# Tuning a nanobody against a PAAR repeat-containing protein

The target is a PAAR repeat-containing protein from Burkholderiaceae.

Target sequence: MKEREIIYWVATVGSTTERGGRISKVSRGAEFDGFKAALVGDTVTCDDGTEAIILDGSGFAAMWADKPFALVGSRLSNGDRIATTPQTAFGIPVKEGVTIPGLFEPGYVAPRASDAGSDHV

Starting nanobody, numbered sequentially along the chain: QVQLQESGGGLVQAGGSLRLSCAASGRTDSIYVMGWFRQAPGKEREFVAAVHPVYGPSYNADSVKGRFTISRDNAKNTVSLQMNSLKPEDTAVYYCAAEGSSSFDEEAFDYWGQGTQVTVSS

Predicted structure:
């Protein structure tokens, strides 16, 4: 029996949320399958015209400009979640029982290489 | 310091295959993402593929999707690029690259090989 693997796809401009929000712009130039990728810290335009902040994402599995990518399933500051993405060219494969540092963890900051060489940090 | 050495380039007919290899040496414990870029004469260098071998994310550029496969042998600090169904537009110098974060940003790659020529004849 093969172990199950879940792929959390990267959210982009055009991604929608459970409460009807939409990612309309992004802060960086990453593109996958022609879609501009969202990062943790980017915003979602909610259905009432307000904005919410993307709180978590891919953690250490994949980053851009020192920020994790937003994923399908990422939480927003208003309690909403990213529900869809228009692309399937880039995602985070996760096998059951495997831990990815910072995956879906708000406020995650990756260790720098020099910091990673110290036991106390 | 990290040193990167490419091999496996050459001349091949359209429709053929090549396998490129890149060996990393030096402080290889500071490398997290490795990948391949290419540059054709008179064009800007372009991303081809990258992989985070510990956690598995990989990405191939749209132009090579389905034809090229990147893989890494962590025990030997080697990255390979299997190139199938080659086209004349794949002709370029191919560069191995590596970086010390989990970034897939082209600007984040700190270490570069000297490149290996791939020529695809029609």

Nothing here rests on measurement; every structure and outcome is a prediction.

## CDR2 and CDR3 around target residues 60 to 66

The first mutant, Y55L+G100S+D105G, is predicted to bind far worse than the starting design, which remains the current lead. Binder Tyr55 lies against target Phe60, Ala61, Ile100 and Pro101, binder Asp105 hydrogen-bonds to target Trp64, and binder Gly100 grazes target Ala113. The mutant has no reliable pose, so lost packing is a plausible but unconfirmed explanation.

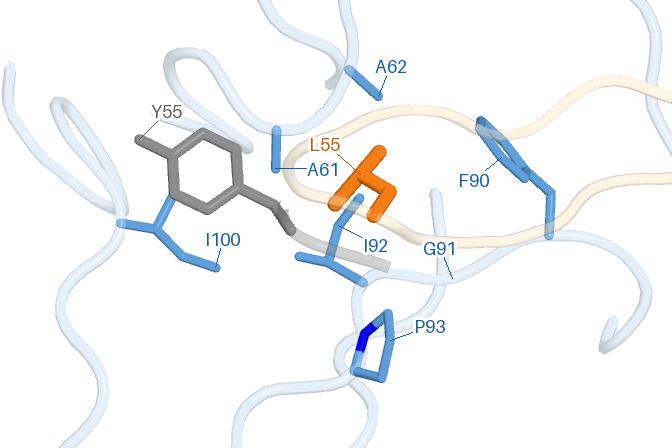
Y55L overlaid on the earlier pose near target Ala61, Pro93 and Ile100, with the old side chain gray, the new one orange and target residues blue. In every panel, a dashed line is a polar contact in that particular model; a bond that most other predictions lack is treated as absent in the text.

P57F+S102E is a much worse predicted binder than the current lead. Binder Pro57 nestles among target Ala61, Phe90, Ile92 and Pro93, while binder Ser102 hydrogen-bonds to the target backbone at Phe60 and Met63. No dependable complex emerges, perhaps because these close-fitting sites cannot take larger side chains.

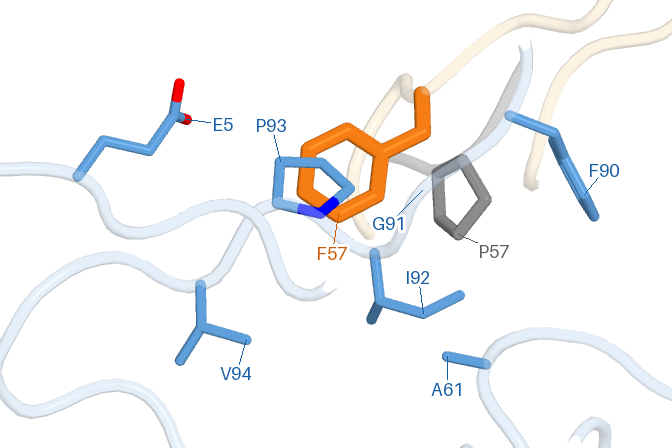
P57F overlaid on the earlier pose, beside target Ala61, Phe90, Ile92 and Pro93.

Between the current lead and H52Q+E99S, the better predicted binder is the mutant, and both mutations carry forward. Binder His52 hydrogen-bonds to the backbone of target Phe60, whereas glutamine only brushes target Phe60 and Ala61. Binder position 99 has no steady contact either way. Elsewhere, binder Pro57 gains packing with target Ala62, and binder Ser103 now meets target Met63 and hydrogen-bonds to the backbone of target Asp66. The loops may seat better, though neither mutation can be credited alone.

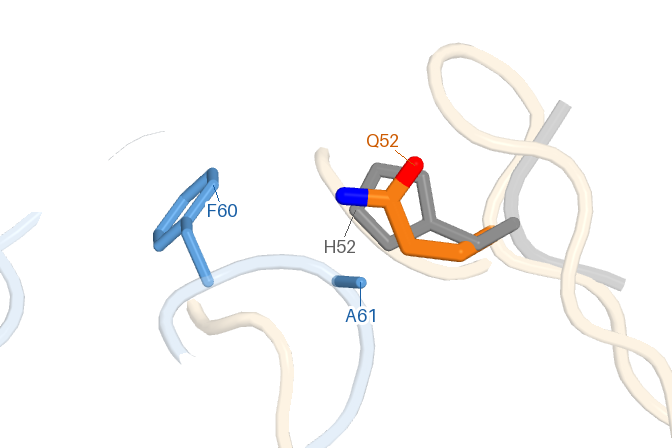
H52Q beside target Phe60 and Ala61.

Next to the current lead, Y55I+D105I is predicted to bind far worse. It replaces the binder's Tyr55 ring and its Asp105, which rests on target Trp64 and hydrogen-bonds to the backbone of target Ala65. An isoleucine side chain offers neither a flat face nor hydrogen bonds, which may matter, but the mutant cannot be placed reliably.

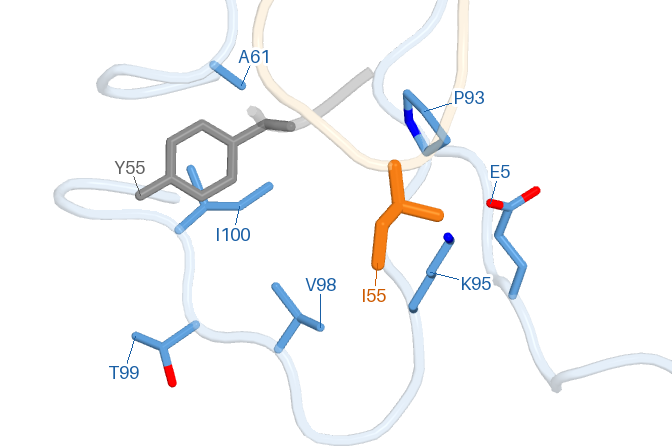
Y55I overlaid on the earlier pose near target Ala61, Val98 and Ile100.

## Binder positions 56 to 59 and 105

R27Y+Y59R is a far weaker predicted binder than the current lead. Binder Arg27 has no lasting contact, but binder Tyr59 lies against target Phe32 and Phe90. Putting a charge beside those rings is the likelier problem, although there is no trustworthy pose to check.

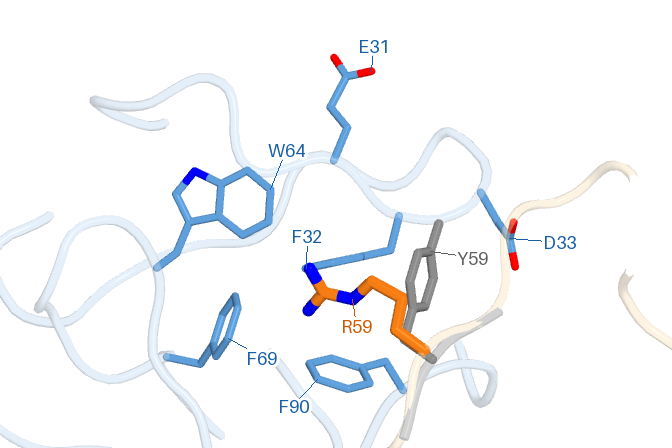
Y59R overlaid on the earlier pose near target Phe32 and Phe90.

Comparing S58A+D105N with the current lead, the prediction favors the mutant, which takes over. Binder Asn105 keeps the aspartate's contacts with target Trp64 and the Ala65 backbone, and adds packing against that alanine. Binder Ala58 skims target Ala89 as well as the Phe90 that serine reached. The neutral amide may fit more snugly here, but its effect is not isolated.

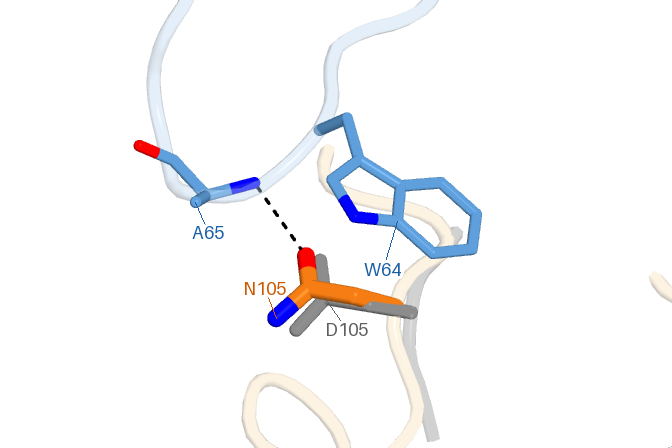
D105N beside target Trp64 and Ala65.

Against the current lead, N105D+F109Y is computed to bind much worse. Restoring binder Asp105 loses the packing with target Ala65 but keeps the hydrogen bond. Neither ring at binder position 109 steadily touches the target, so the contacts do not explain so large a drop.

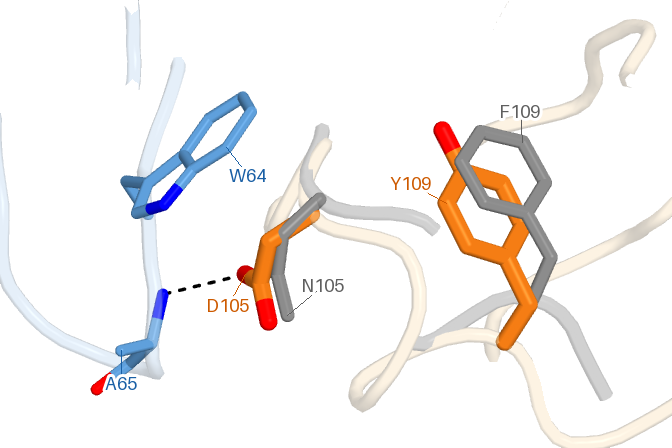
N105D+F109Y, with target Trp64 and Ala65.

G56D+N105D is a far poorer predicted binder than the current lead. Binder Asp105 again gives up packing with target Ala65, and binder position 56 still only grazes target Pro93. Its neighbor, binder Pro57, loses target Ala61, Ala62 and Pro93. Glycine may permit a backbone turn that seats this proline.

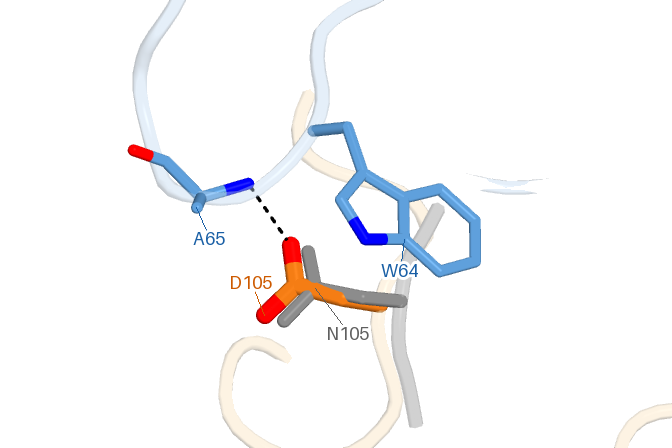
N105D next to target Trp64 and Ala65.

## The tyrosines of CDR1 and CDR2

Of the current lead and Y32L+G56N+Y59N, the lead is by far the better predicted binder. Binder Tyr59 contacts target Phe32 and Phe90 and hydrogen-bonds to the backbone of target Glu31; asparagine keeps none of this. Binder Leu32 retains target Phe60 but loses target Ala113, and binder Asn56 stays marginal. The pose shifts: binder Phe47 meets target Phe32 and binder Gln52 bonds to the target Phe60 backbone, while binder Pro57 leaves target Ala61, Ala62 and Ile92. The gains apparently cannot replace the lost CDR2 packing.

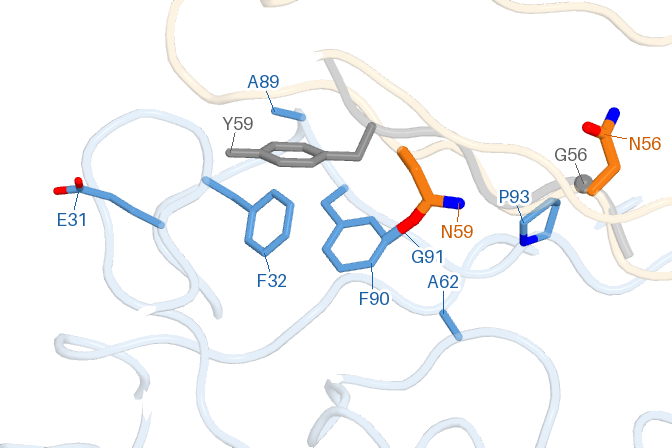
Y59N+G56N near target Glu31, Phe32, Phe90 and Pro93.

Relative to the current lead, Y32F+Y59E is expected to bind far worse. Binder Tyr32, which touches target Phe60 and Ala113, loses only its hydroxyl. Binder Tyr59 becomes a carboxylate where the target presents two phenylalanines, which looks more damaging, though no credible pose confirms it.

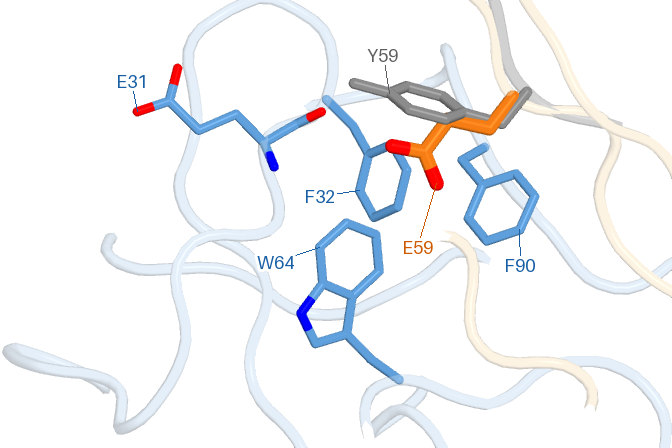
Y59E overlaid on the earlier pose near target Glu31, Phe32 and Phe90.

Y55R+G56I is modelled as a much worse binder than the current lead. In the lead, binder Tyr55 covers target Phe60, Ala61, Val98, Ile100 and Pro101, and binder Gly56 brushes target Pro93. Arginine probably suits that nonpolar patch poorly, and isoleucine may strain the turn. The mutant's placement is unresolved.

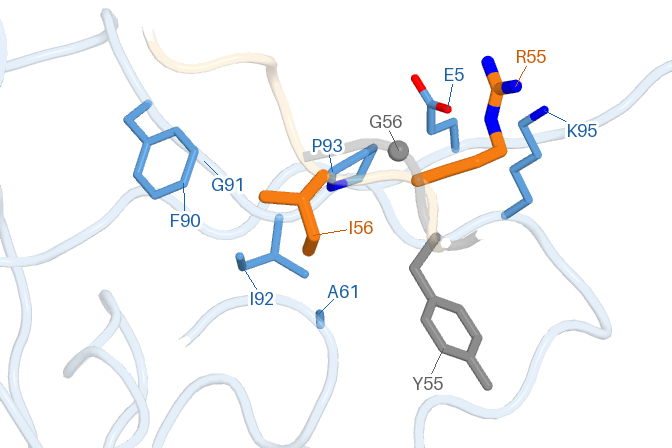
Y55R+G56I overlaid on the earlier pose near target Ala61, Ile92 and Pro93.

## CDR3 along the target backbone, and neighboring loops

Between S30R+Y55P+S103T and the current lead, predicted binding strongly favors the lead. Binder Ser30 only skims target Ala113, but binder Ser103 touches target Met63 and hydrogen-bonds to both the backbone and side chain of target Asp66. Threonine could crowd that arrangement, while proline removes the binder's Tyr55 ring and constrains CDR2. Without a reliable pose, both remain guesses.

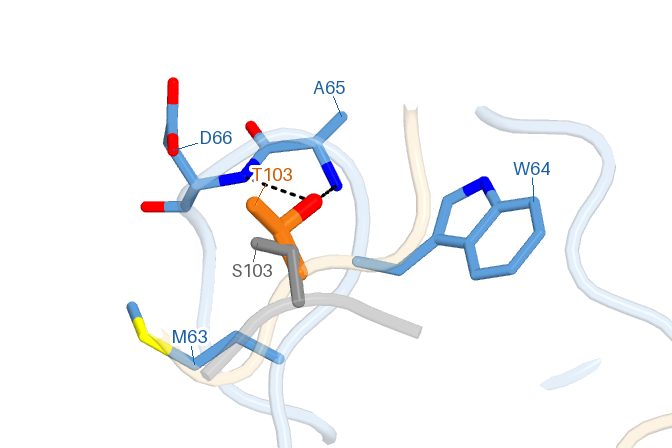
S103T beside target Met63, Trp64, Ala65 and Asp66.

Next to the current lead, G100V+F104V+N105I is predicted to bind much more weakly. Binder Phe104 sits among target Ala62, Trp64 and Phe90 and pairs its backbone with target Met63. Valine probably underfills that site. The mutant also loses the amide at binder position 105 and adds bulk at 100, near target Ala113, and it finds no convincing pose.

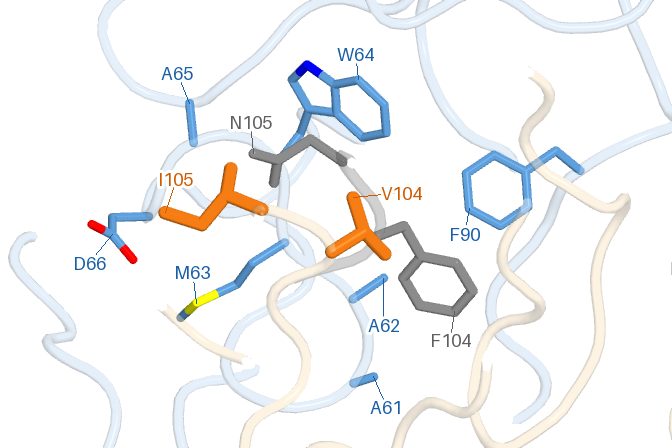
F104V+N105I near target Ala62, Trp64, Ala65 and Phe90.

S101T+S102G+N105D is a far worse predicted binder than the current lead. Binder Gly102 keeps the backbone pairing with target Met63 but loses serine's packing and its hydrogen bond to target Phe60. Binder position 101 makes only glancing contacts either way, and binder Asp105 bonds to target Trp64 instead of Ala65. Binder Ser103 trades its bonds to target Asp66 for the target Ala65 backbone, and binder Tyr59 loses its bond to target Glu31. This suggests a more loosely seated CDR3.

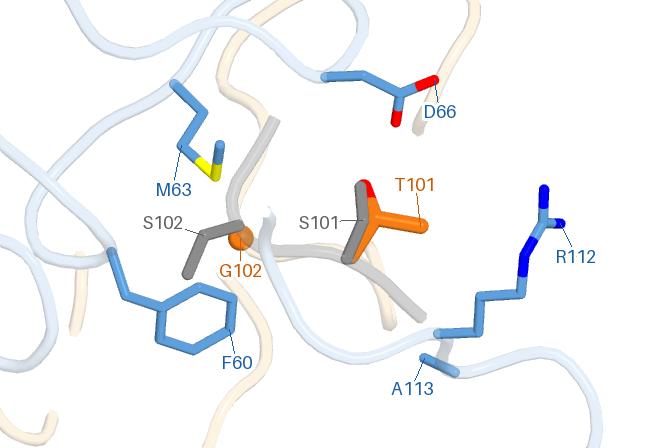
S102G+S101T near target Phe60, Met63, Asp66 and Ala113.

Of the current lead and P53V+N105D+E106R, the better predicted binder is the mutant, so all three mutations are kept. Binder positions 53 and 106 have no steady contact before or after, and binder Asp105 loses packing with target Ala65 while keeping the hydrogen bond. However, binder Gln52 gains a hydrogen bond to the target Phe60 backbone and packing with target Ala61. Replacing the adjacent proline may let it settle, and arginine may offset the aspartate's charge. Evidently Asp105 is acceptable in this setting.

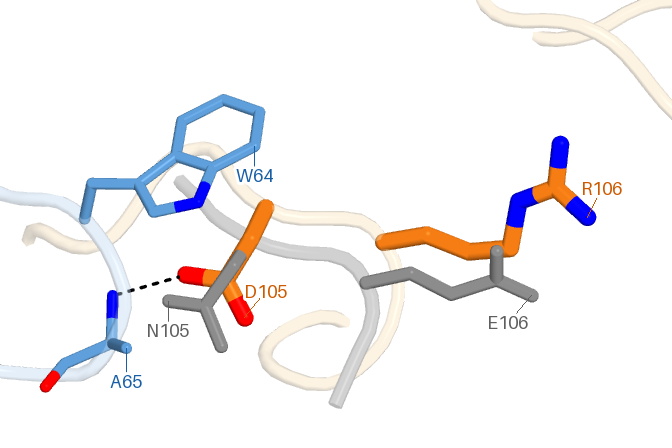
N105D+E106R, with target Trp64 and Ala65.

Compared with the current lead, Y32L+Y59A+S102R is predicted to bind far worse. It removes the binder's Tyr32 ring from target Phe60 and its Tyr59 ring from target Phe32, Phe35 and Phe90. It also puts a long arginine where binder Ser102 hugs the target backbone. Any of these could hurt, and the pose is too uncertain to say more.

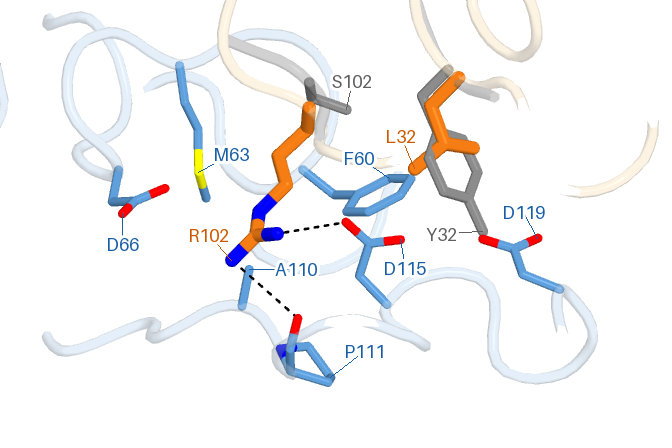
S102R+Y32L near target Phe60, Met63 and Asp66.

## What the target wants from a binder

The best design overall is H52Q+P53V+S58A+E99S+E106R, which has a confidently modelled interface and is predicted to bind far better than the starting nanobody.

Final sequence: QVQLQESGGGLVQAGGSLRLSCAASGRTDSIYVMGWFRQAPGKEREFVAAVQVVYGPAYNADSVKGRFTISRDNAKNTVSLQMNSLKPEDTAVYYCAASGSSSFDREAFDYWGQGTQVTVSS

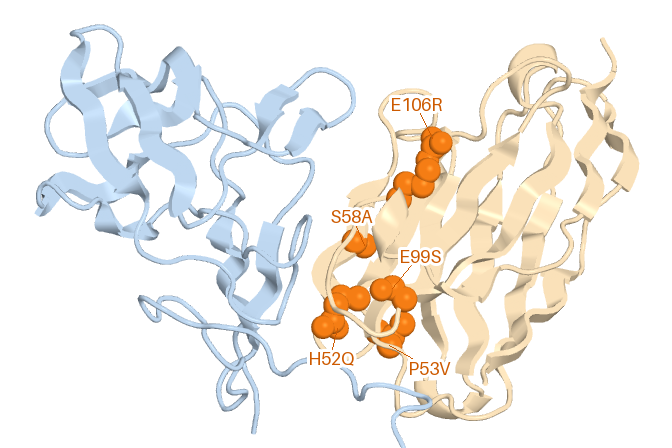
The whole final complex, with the target pale blue, the binder pale orange and side chains that differ from the start as orange spheres.

The predictions favor rings against the target's nonpolar surface. Binder Tyr55 covers target Ala61, Val98, Ile100 and Pro101, and binder Tyr32 meets target Phe60. Binder Pro57, Tyr59 and Phe104 gather around target Phe90.

Along target residues 60 to 66, they favor compact hydrogen-bonding side chains: serine at binder positions 102 and 103, and aspartate or asparagine at 105, depending on the surrounding sequence. Binder Gln52 adds a bond to the same stretch of target backbone.

The predicted gains come from combinations that preserve these anchors, pairing modest polar swaps with changes at positions that have little or no direct contact. The predictions disfavor replacing binder Tyr55 or Tyr59 with smaller or charged residues, enlarging Gly56 or Pro57, shrinking Phe104, or changing the size of Ser102. Every mutant carries several mutations, so each of these single-position preferences is an inference.